The binder covered a largely helical surface of an HTH MarR-type domain-containing protein from Actinomycetes. This surface ran from the target's N-terminal helix to helices much later in its chain, with nonpolar side chains interspersed among polar and charged ones. All structures and effects on binding described here came from computation, not from experiment.

Target sequence, possibly one domain of the protein: MHGTDAVAIVEIINAEGRGLPLRPAHLAERIGLTTGATSILLNRLEKAGHVVRTHEHRDRRVVTLRSTPGIHAAATAFYEPLSRLLGTVLGDYSAADLERTDSVVSRLRSTMHTHMSELDPPDRSPAS

Starting binder, a 68-residue minibinder with four helices: SSSAEEIVFFFLFLRSGSPDPGFSRFISILRKLPEDMQRRILYELLREMFGDEISDELFEQFYRALFQ

Structure prediction before any mutation:
């Protein structure tokens, strides 16, 4: 799978979630590919079982793009162990806890940034 | 699987949510945070997991899916 394939799948899934599934021409426009290159990409994704071309429109000539149940199941299975670990750890913290942590980190970063800015005028002295 | 496939899987993982109650609570907490915090947390997480393979375009897609 190429990096462009990941962008394409993500675009298809996002459009699907908004209730406005993409047509191949709209996908091509969004990812900056020609119609021909988009067709090749879609053939690859369909062969991989990630995407399907469907005829859901009243006009049966209209093709729309959807993700497959298979890619959703694969993603869930792949990250399920991480999901349980994250759920345990992160479920112990409230929004207030996270806000306090971010406030402290933000103040520290701001203080460090101010210090580094005072050093910056002399030249390219590294902040390392 | 390829790193591109793992990125797509992570996108789906974050978007659909786990049935795990703790993870669902985590997502709801993130949604309450200011936008700049939301973006910073997501960016650091994606960079930690996938490095330079996360383009600005992919990052924006993740952000929209989770927070919009």
């Amino acid at each position: 799978m190429h990096g462009t394939d990941a962008v394409a799948i993500v675009e298809i899934i996002n459009a699907e979630g908004r209730g406005l599934p993409l047509r191949p021409a709209h996908l091509a426009e969004r990812i900056g590919l020609t119609t021909g290159a988009t067709s090749i990409l879609l053939n690859r994704l369909e062969k991989a079982g990630h995407v399907v071309r469907t005829h859901e429109h009243r006009d049966r000539r209209v093709v729309t793009l959807r993700s497959t149940p298979g890619i959703h199941a694969a993603a869930t299975a792949f990250y399920e162990p991480l999901s349980r670990l994250l759920g345990t750890v992160l479920g112990d913290y409230s929004a207030a806890d996270l806000e306090r942590t971010d406030s402290v980190v933000s103040r520290l970063r701001s203080t460090m940034h101010t210090h580094m800015s005072e050093l910056d005028p002399p030249d390219r002295s590294p902040a390392s | 699987s390829s790193s591109a496939e793992e990125i797509v899987f992570f996108f789906l993982f974050l978007r659909s949510g786990s049935p795990d109650p703790g993870f669902s609570r985590f997502i709801s907490i993130l949604r309450k945070l200011p936008e700049d915090m939301q973006r910073r947390i997501l960016y650091e997480l994606l960079r930690e997991m996938f490095g330079d393979e996360i383009s600005d375009e992919l990052f924006e897609q993740f952000y929209r899916a989770l927070f919009q």

The starting binder was the initial running best, and each candidate was made by mutating the running best of the moment.

A4S/L12R/L58D sent predicted binding sharply down against the running best. Binder Ala4 had rested against target Met1, binder Leu12 against target Ile13, Ile71, His72 and Ala75, and binder Leu58 against target Val7 and Val10. The candidate could not be placed reliably on the target. Putting charges on two mostly nonpolar patches was a plausible cause, since charged groups are costly to strip of water.

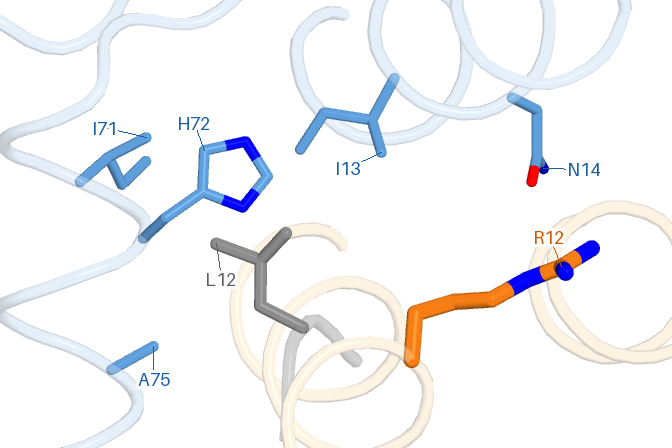
L12R near target Ile13, Ile71, His72 and Ala75, with the variant laid onto the earlier pose (old side chain gray, new one orange, target residues blue). Only one of the repeated predictions is pictured each time, with dashes for its possible hydrogen bonds; the description keeps to bonds found in a majority of the models.

In terms of predicted binding, F23L/I29F/L33F was a step backward. Binder Phe23 had lain against target Leu86, whereas the smaller leucine found no steady partner. Binder position 29 exchanged target Ala95 and Leu98 for Asp102, and Phe33 only grazed target Arg109. The lost nonpolar contacts may have outweighed the additions.

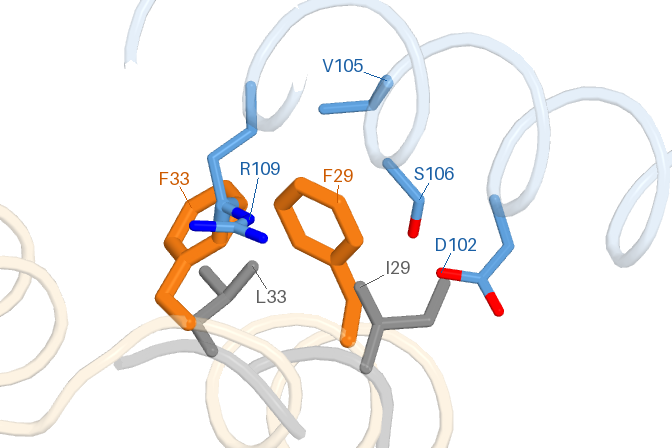
I29F and L33F near target Asp102, Val105 and Arg109, with the old binder laid onto the new pose.

Predicted affinity for the F10D/F26L/Q61R variant fell steeply. Binder Phe10 and Phe26 had covered target Tyr79 and Leu90, respectively, and binder Gln61 had hydrogen-bonded to target Glu11 and Asn14. No dependable pose emerged. Aspartate seemed a poor substitute for a ring against tyrosine, although the three mutations could not be separated.

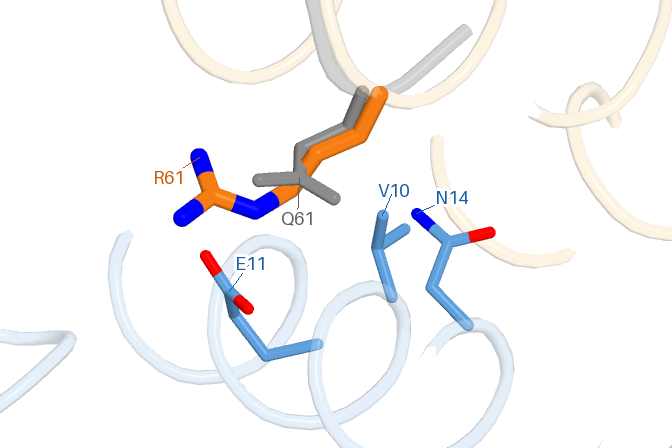
Q61R beside target Val10, Glu11 and Asn14, with the variant laid onto the earlier pose.

The computed effect of R15Q/G22N/R40N was stronger binding, and this candidate became the running best. Binder Gly22 had only brushed target Gly87, but Asn22 hydrogen-bonded to the backbone of target Leu90 and Tyr93 and lay against Leu90 and Leu98. Its amide may have supplied an anchor that glycine could not. The gain came despite a looser contact with target Ile13 at binder position 15 and the loss of binder Arg40's salt bridge to target Asp102.

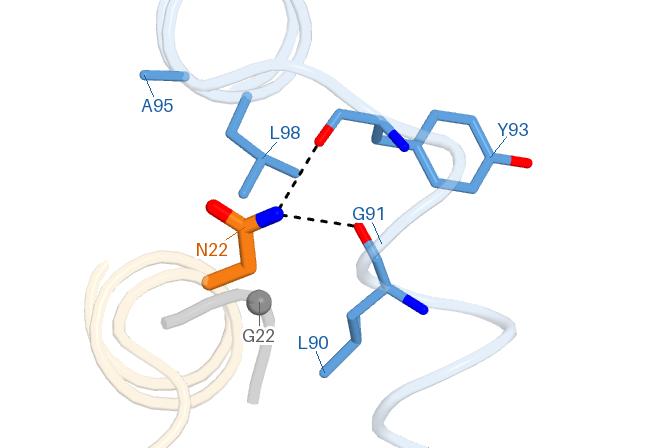
G22N near target Leu90, Tyr93 and Leu98, with the old binder laid onto the new pose.

With E5L/V8I/S18Y, the binder was predicted to hold the target more loosely. Binder Glu5 had touched target Met1 and hydrogen-bonded to His50, which leucine merely skimmed. Binder Ile8 kept valine's partners, target Ala6 and Ile9, and binder Tyr18 settled against target Ser83. The added bulk apparently did not repay what was lost at position 5.

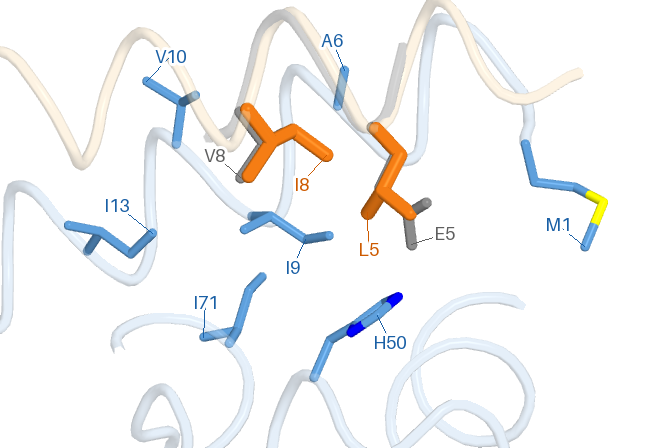
V8I and E5L with target Met1, Ala6, Ile9 and His50.

In the presence of V8S/F9Y/R25M, modelled binding appeared diminished. Binder Ser8 kept target Ile9 but lost Ala6, and binder position 25 moved from target Leu98 to Leu90. Binder Tyr9 occupied the same groove as phenylalanine, lined by target Ile71, Ala74, Ala75, Phe78 and Tyr79. These largely nonpolar surroundings may have suited neither new hydroxyl.

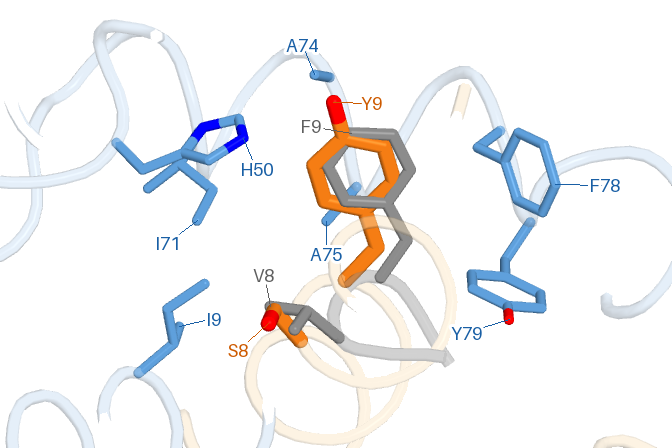
F9Y and V8S with target Ile9, Ile71, Ala75, Phe78 and Tyr79.

E5Y/V8K/F10Y brought predicted binding far below the running best, leaving no trustworthy pose. The mutations removed binder Glu5's hydrogen bond to target His50, added a hydroxyl to the ring that had met target Tyr79, and put lysine where binder Val8 had met target Ala6 and Ile9. That charge was a plausible liability.

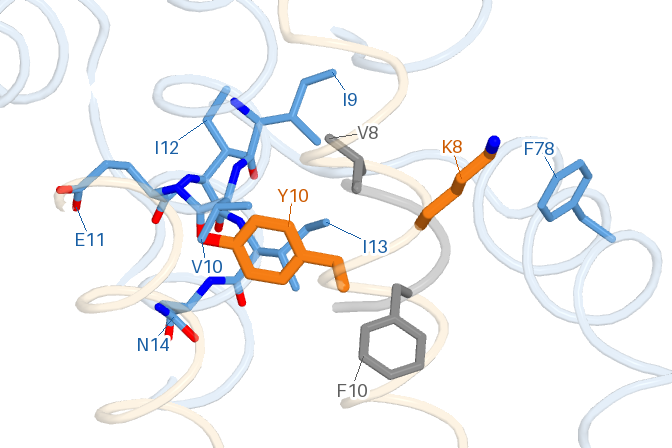
F10Y and V8K near target Ile9, Val10, Ile13 and Phe78, with the variant laid onto the earlier pose.

For computed binding, L12P/F13M/L33V was a large step backward. The binder adopted a different pose. Its residue 13 left target Tyr79, Ser83 and Leu86 for Ile13, Ile71 and Ala75, previously partners of binder Leu12, while Pro12 met target Val10. Binder Val33 lost leucine's contact with target Val105. Proline, lacking a backbone NH, may have distorted the first helix.

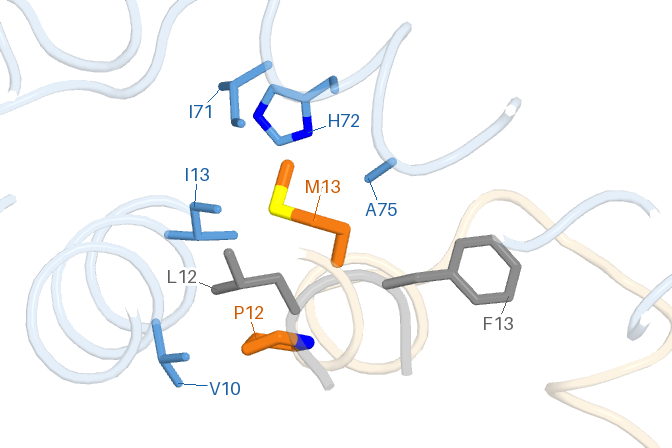
F13M and L12P near target Val10, Ile13, Ile71 and Ala75, with the old binder laid onto the new pose.

Predicted affinity for the E6Y/K32E/L33W variant went down. Binder Tyr6 preserved glutamate's contact with target Phe78 and backbone hydrogen bond to Tyr79, and binder position 33 shifted from target Val105 and Arg109 to Asp102. Binder Lys32 had formed a salt bridge with target Asp102 and a hydrogen bond to Ser106, whereas Glu32 held no lasting contact. Reversing the charge beside an acidic residue probably contributed.

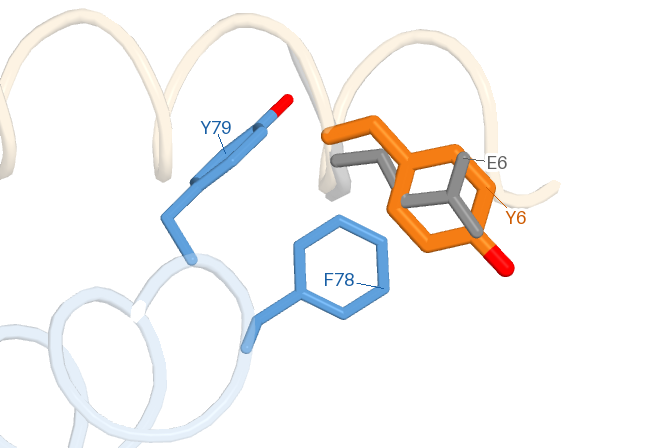
E6Y beside target Phe78 and Tyr79.

The expected effect of L12A/D20K/R25E was much weaker binding, and the model gave no reliable placement. Alanine shortened the side chain that had reached target Ile13, Ile71, His72 and Ala75. Charges were also reversed at binder Asp20, which had skimmed target Gly87 and Leu90, and binder Arg25, which had lain against target Leu98. The contacts did not reveal which change mattered.

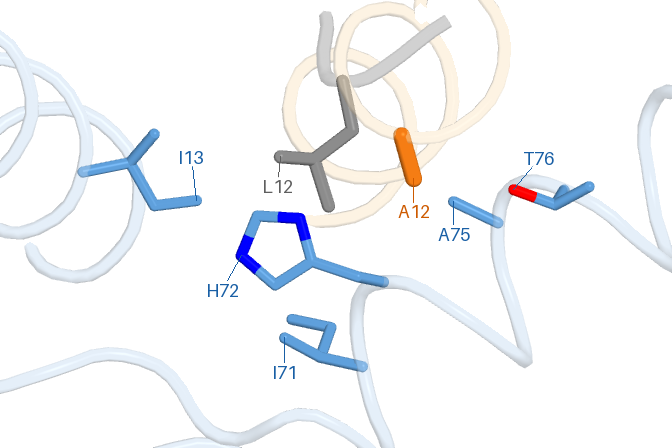
L12A near target Ile13, Ile71, His72 and Ala75, with the variant laid onto the earlier pose.

With E6R/E57R/R64E, the binder was predicted to hold the target more tightly, and the candidate became the running best. Binder Glu57 had sat close to the like charge of target Glu11. Arg57 instead formed a salt bridge with it and hydrogen-bonded to the backbone of target Arg30. Binder Glu64 paired with target Arg18, where arginine had found no steady partner, and binder Arg6 kept its position's contacts. Better charge matching along the fourth helix was the likeliest explanation.

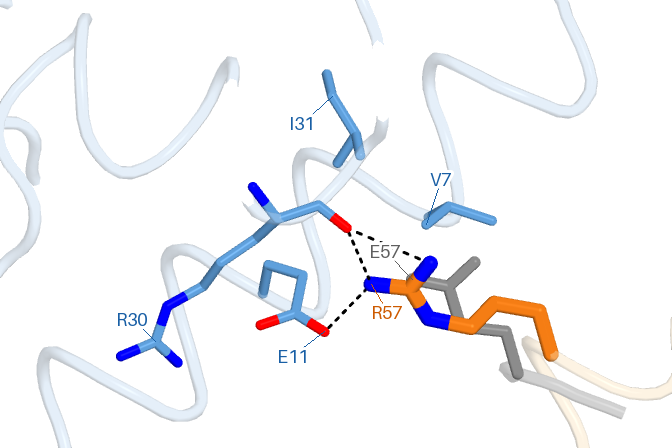
E57R with target Val7, Glu11, Arg30 and Ile31.

In the presence of F10R/F11Y/E64Q, modelled binding appeared greatly diminished, with no credible pose. Binder Phe10 had contacted target Tyr79, binder Phe11 had covered target Val10, Ile13 and Asn14, and binder Glu64 had paired with target Arg18. Making both phenylalanine positions more polar while neutralizing the glutamate may have undermined several contacts at once.

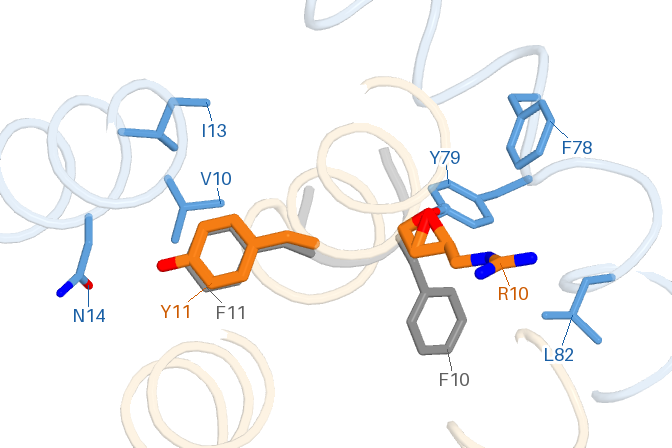
F11Y and F10R near target Val10, Ile13, Asn14 and Tyr79.

V8M/F9W/P19I drove predicted binding well below the running best. Binder Trp9 retained target Ala75, Phe78 and Tyr79 but lost Ile71 and Ala74. Binder Met8 left target Ala6 and reached His50 and Ile71, and binder Ile19 lacked proline's light touch on target Ser83. The larger side chains may have crowded the first helix against the target.

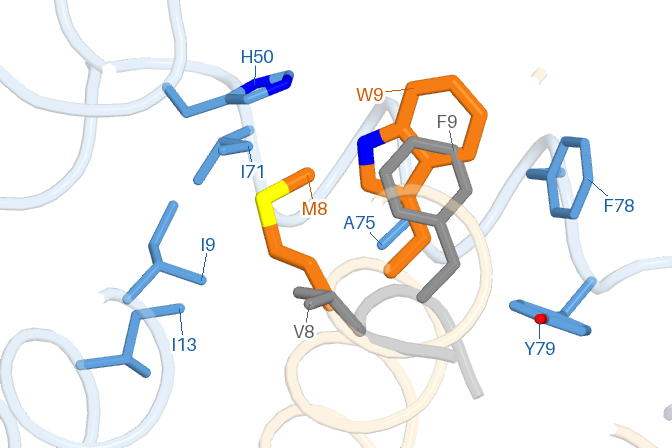
F9W and V8M with target Ile9, His50, Ile71, Phe78 and Tyr79.

In terms of predicted binding, F9L/L12A/M37R/Q61M was an improvement, and it became the running best. Binder Leu9 kept the groove contacts except target Ile71. Binder Ala12 only grazed leucine's former partners, while binder Phe13 moved from target Ser83 and Leu86 to Ala75 and Thr76. Binder Met61 traded glutamine's hydrogen bonds for packing against target Val10, Glu11 and Asn14, and position 37 remained without a steady partner. Smaller side chains may have let the first helix reseat. L12A had also appeared in a much poorer candidate, so it alone could not account for that earlier loss.

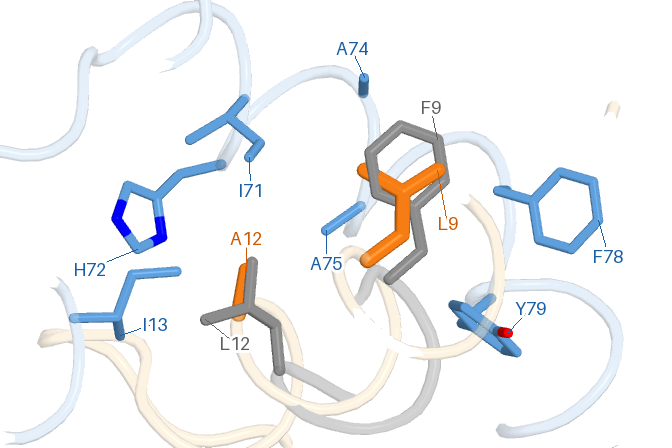
F9L and L12A with target Ile13, His72, Ala75, Phe78 and Tyr79.

Predicted affinity for the L9K/L33P/L58E variant dropped, and the pose shifted. Binder Lys9 lost target Phe78, Pro33 lost target Asp102, and Glu58 left target Val7 and Val10, only brushing Gly3. Binder Asp20 and Asn22, which in the running best both hydrogen-bonded to target Ser83, lost those bonds. Charges again seemed ill suited to nonpolar patches.

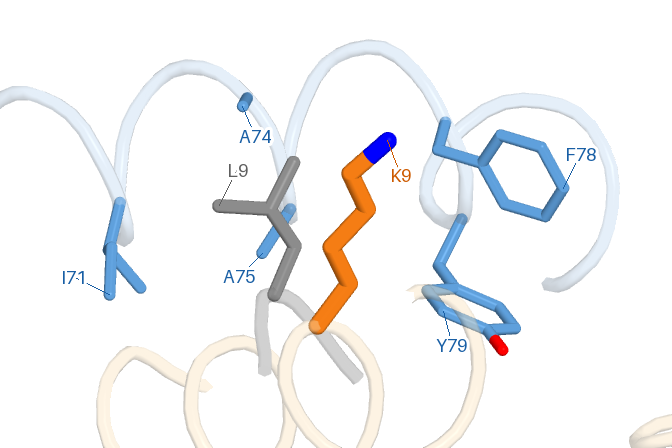
L9K beside target Ala74, Ala75, Phe78 and Tyr79.

The computed effect of L9E/D20P/N22G was weaker binding. Like lysine, glutamate at binder position 9 lost target Phe78, suggesting that neither charge suited the groove. Binder Pro20 and Gly22 stayed near target Ser83 but lacked side chains able to hydrogen-bond to it.

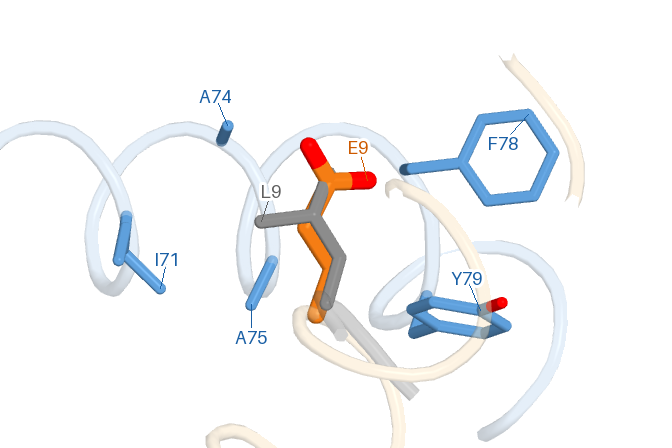
L9E beside target Ala74, Ala75, Phe78 and Tyr79.

With L9P/F50Y/L58F, the binder was predicted to hold the target far more loosely, and no pose could be trusted. Proline in place of the groove-filling Leu9 may have disrupted the first helix. Binder Phe50 had only skimmed target Tyr79, while a ring at binder position 58 may have fitted target Val7 and Val10 less well than leucine.

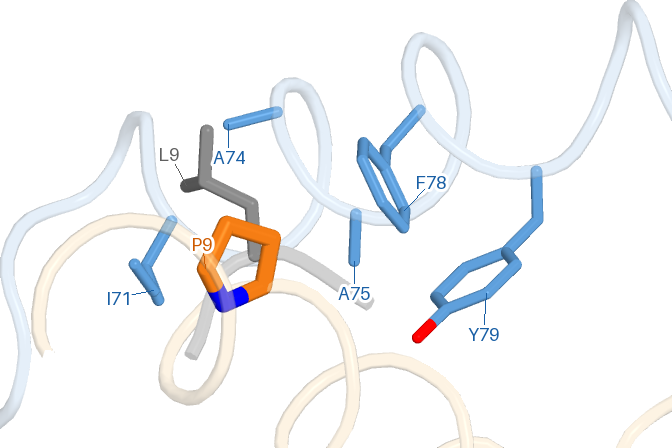
L9P beside target Ala74, Ala75, Phe78 and Tyr79.

In the presence of I7L/N22F/F23E, modelled binding appeared strongly diminished. Binder position 7 remained marginal. Binder Phe22 lay against target Ser83, Leu86 and Leu90 but could not make asparagine's hydrogen bonds. Binder Glu23 gave up phenylalanine's contacts with target Leu82, Ser83 and Leu86. Losing a polar anchor and its nonpolar neighbor together probably explained the drop.

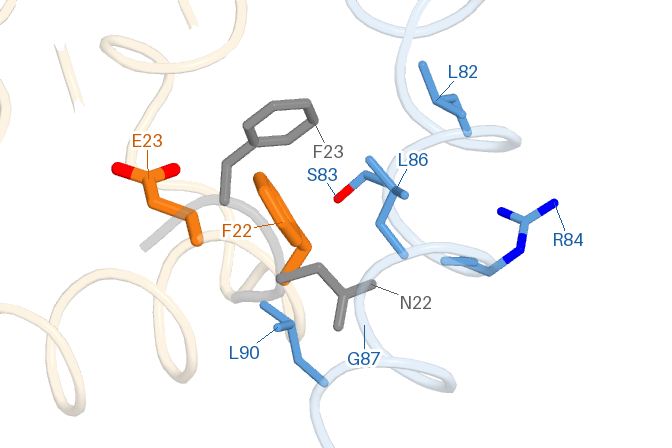
N22F and F23E with target Leu82, Ser83, Leu86 and Leu90.

The overall best was the F9L/L12A/M37R/Q61M candidate, which also carried R15Q/G22N/R40N and E6R/E57R/R64E. Its interface was modelled with confidence, and its predicted binding was far better than the starting binder's.

Final binder: SSSAERIVLFFAFLQSGSPDPNFSRFISILRKLPEDRQRNILYELLREMFGDEISDRLFEMFYEALFQ

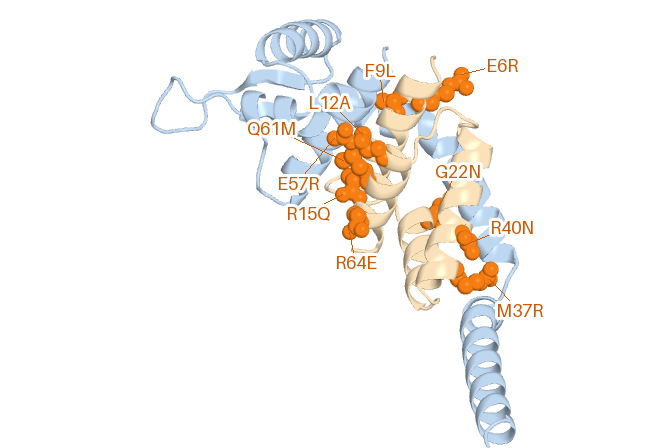
The whole final complex, with the target pale blue, the binder pale orange and side chains that differ from the start as orange spheres.

Because mutations always came in groups, preferences at single positions remained inferences. The predictions favored a nonpolar face on the binder's first helix: Val8 against target Ala6, Ile9 and Ile71, Leu9 in the groove at target Ala74, Ala75, Phe78 and Tyr79, Phe10 and Phe13 against target Tyr79, and Phe11 against target Val10 and Ile13. Alanine could suffice at binder position 12. Further along, they favored hydrogen-bonding side chains at binder positions 20 and 22 for target Ser83, Phe23 and Phe26 over target Leu86, and Lys32 near target Glu99 and Asp102. On the fourth helix, they favored Arg57 opposite target Glu11, with Leu58 and Met61 covering target Val10. They disfavored prolines in the first helix, tryptophan or tyrosine at position 9, charges at binder positions 8, 9, 10, 23 and 58, and acidic side chains facing the target's Glu11 or Asp102.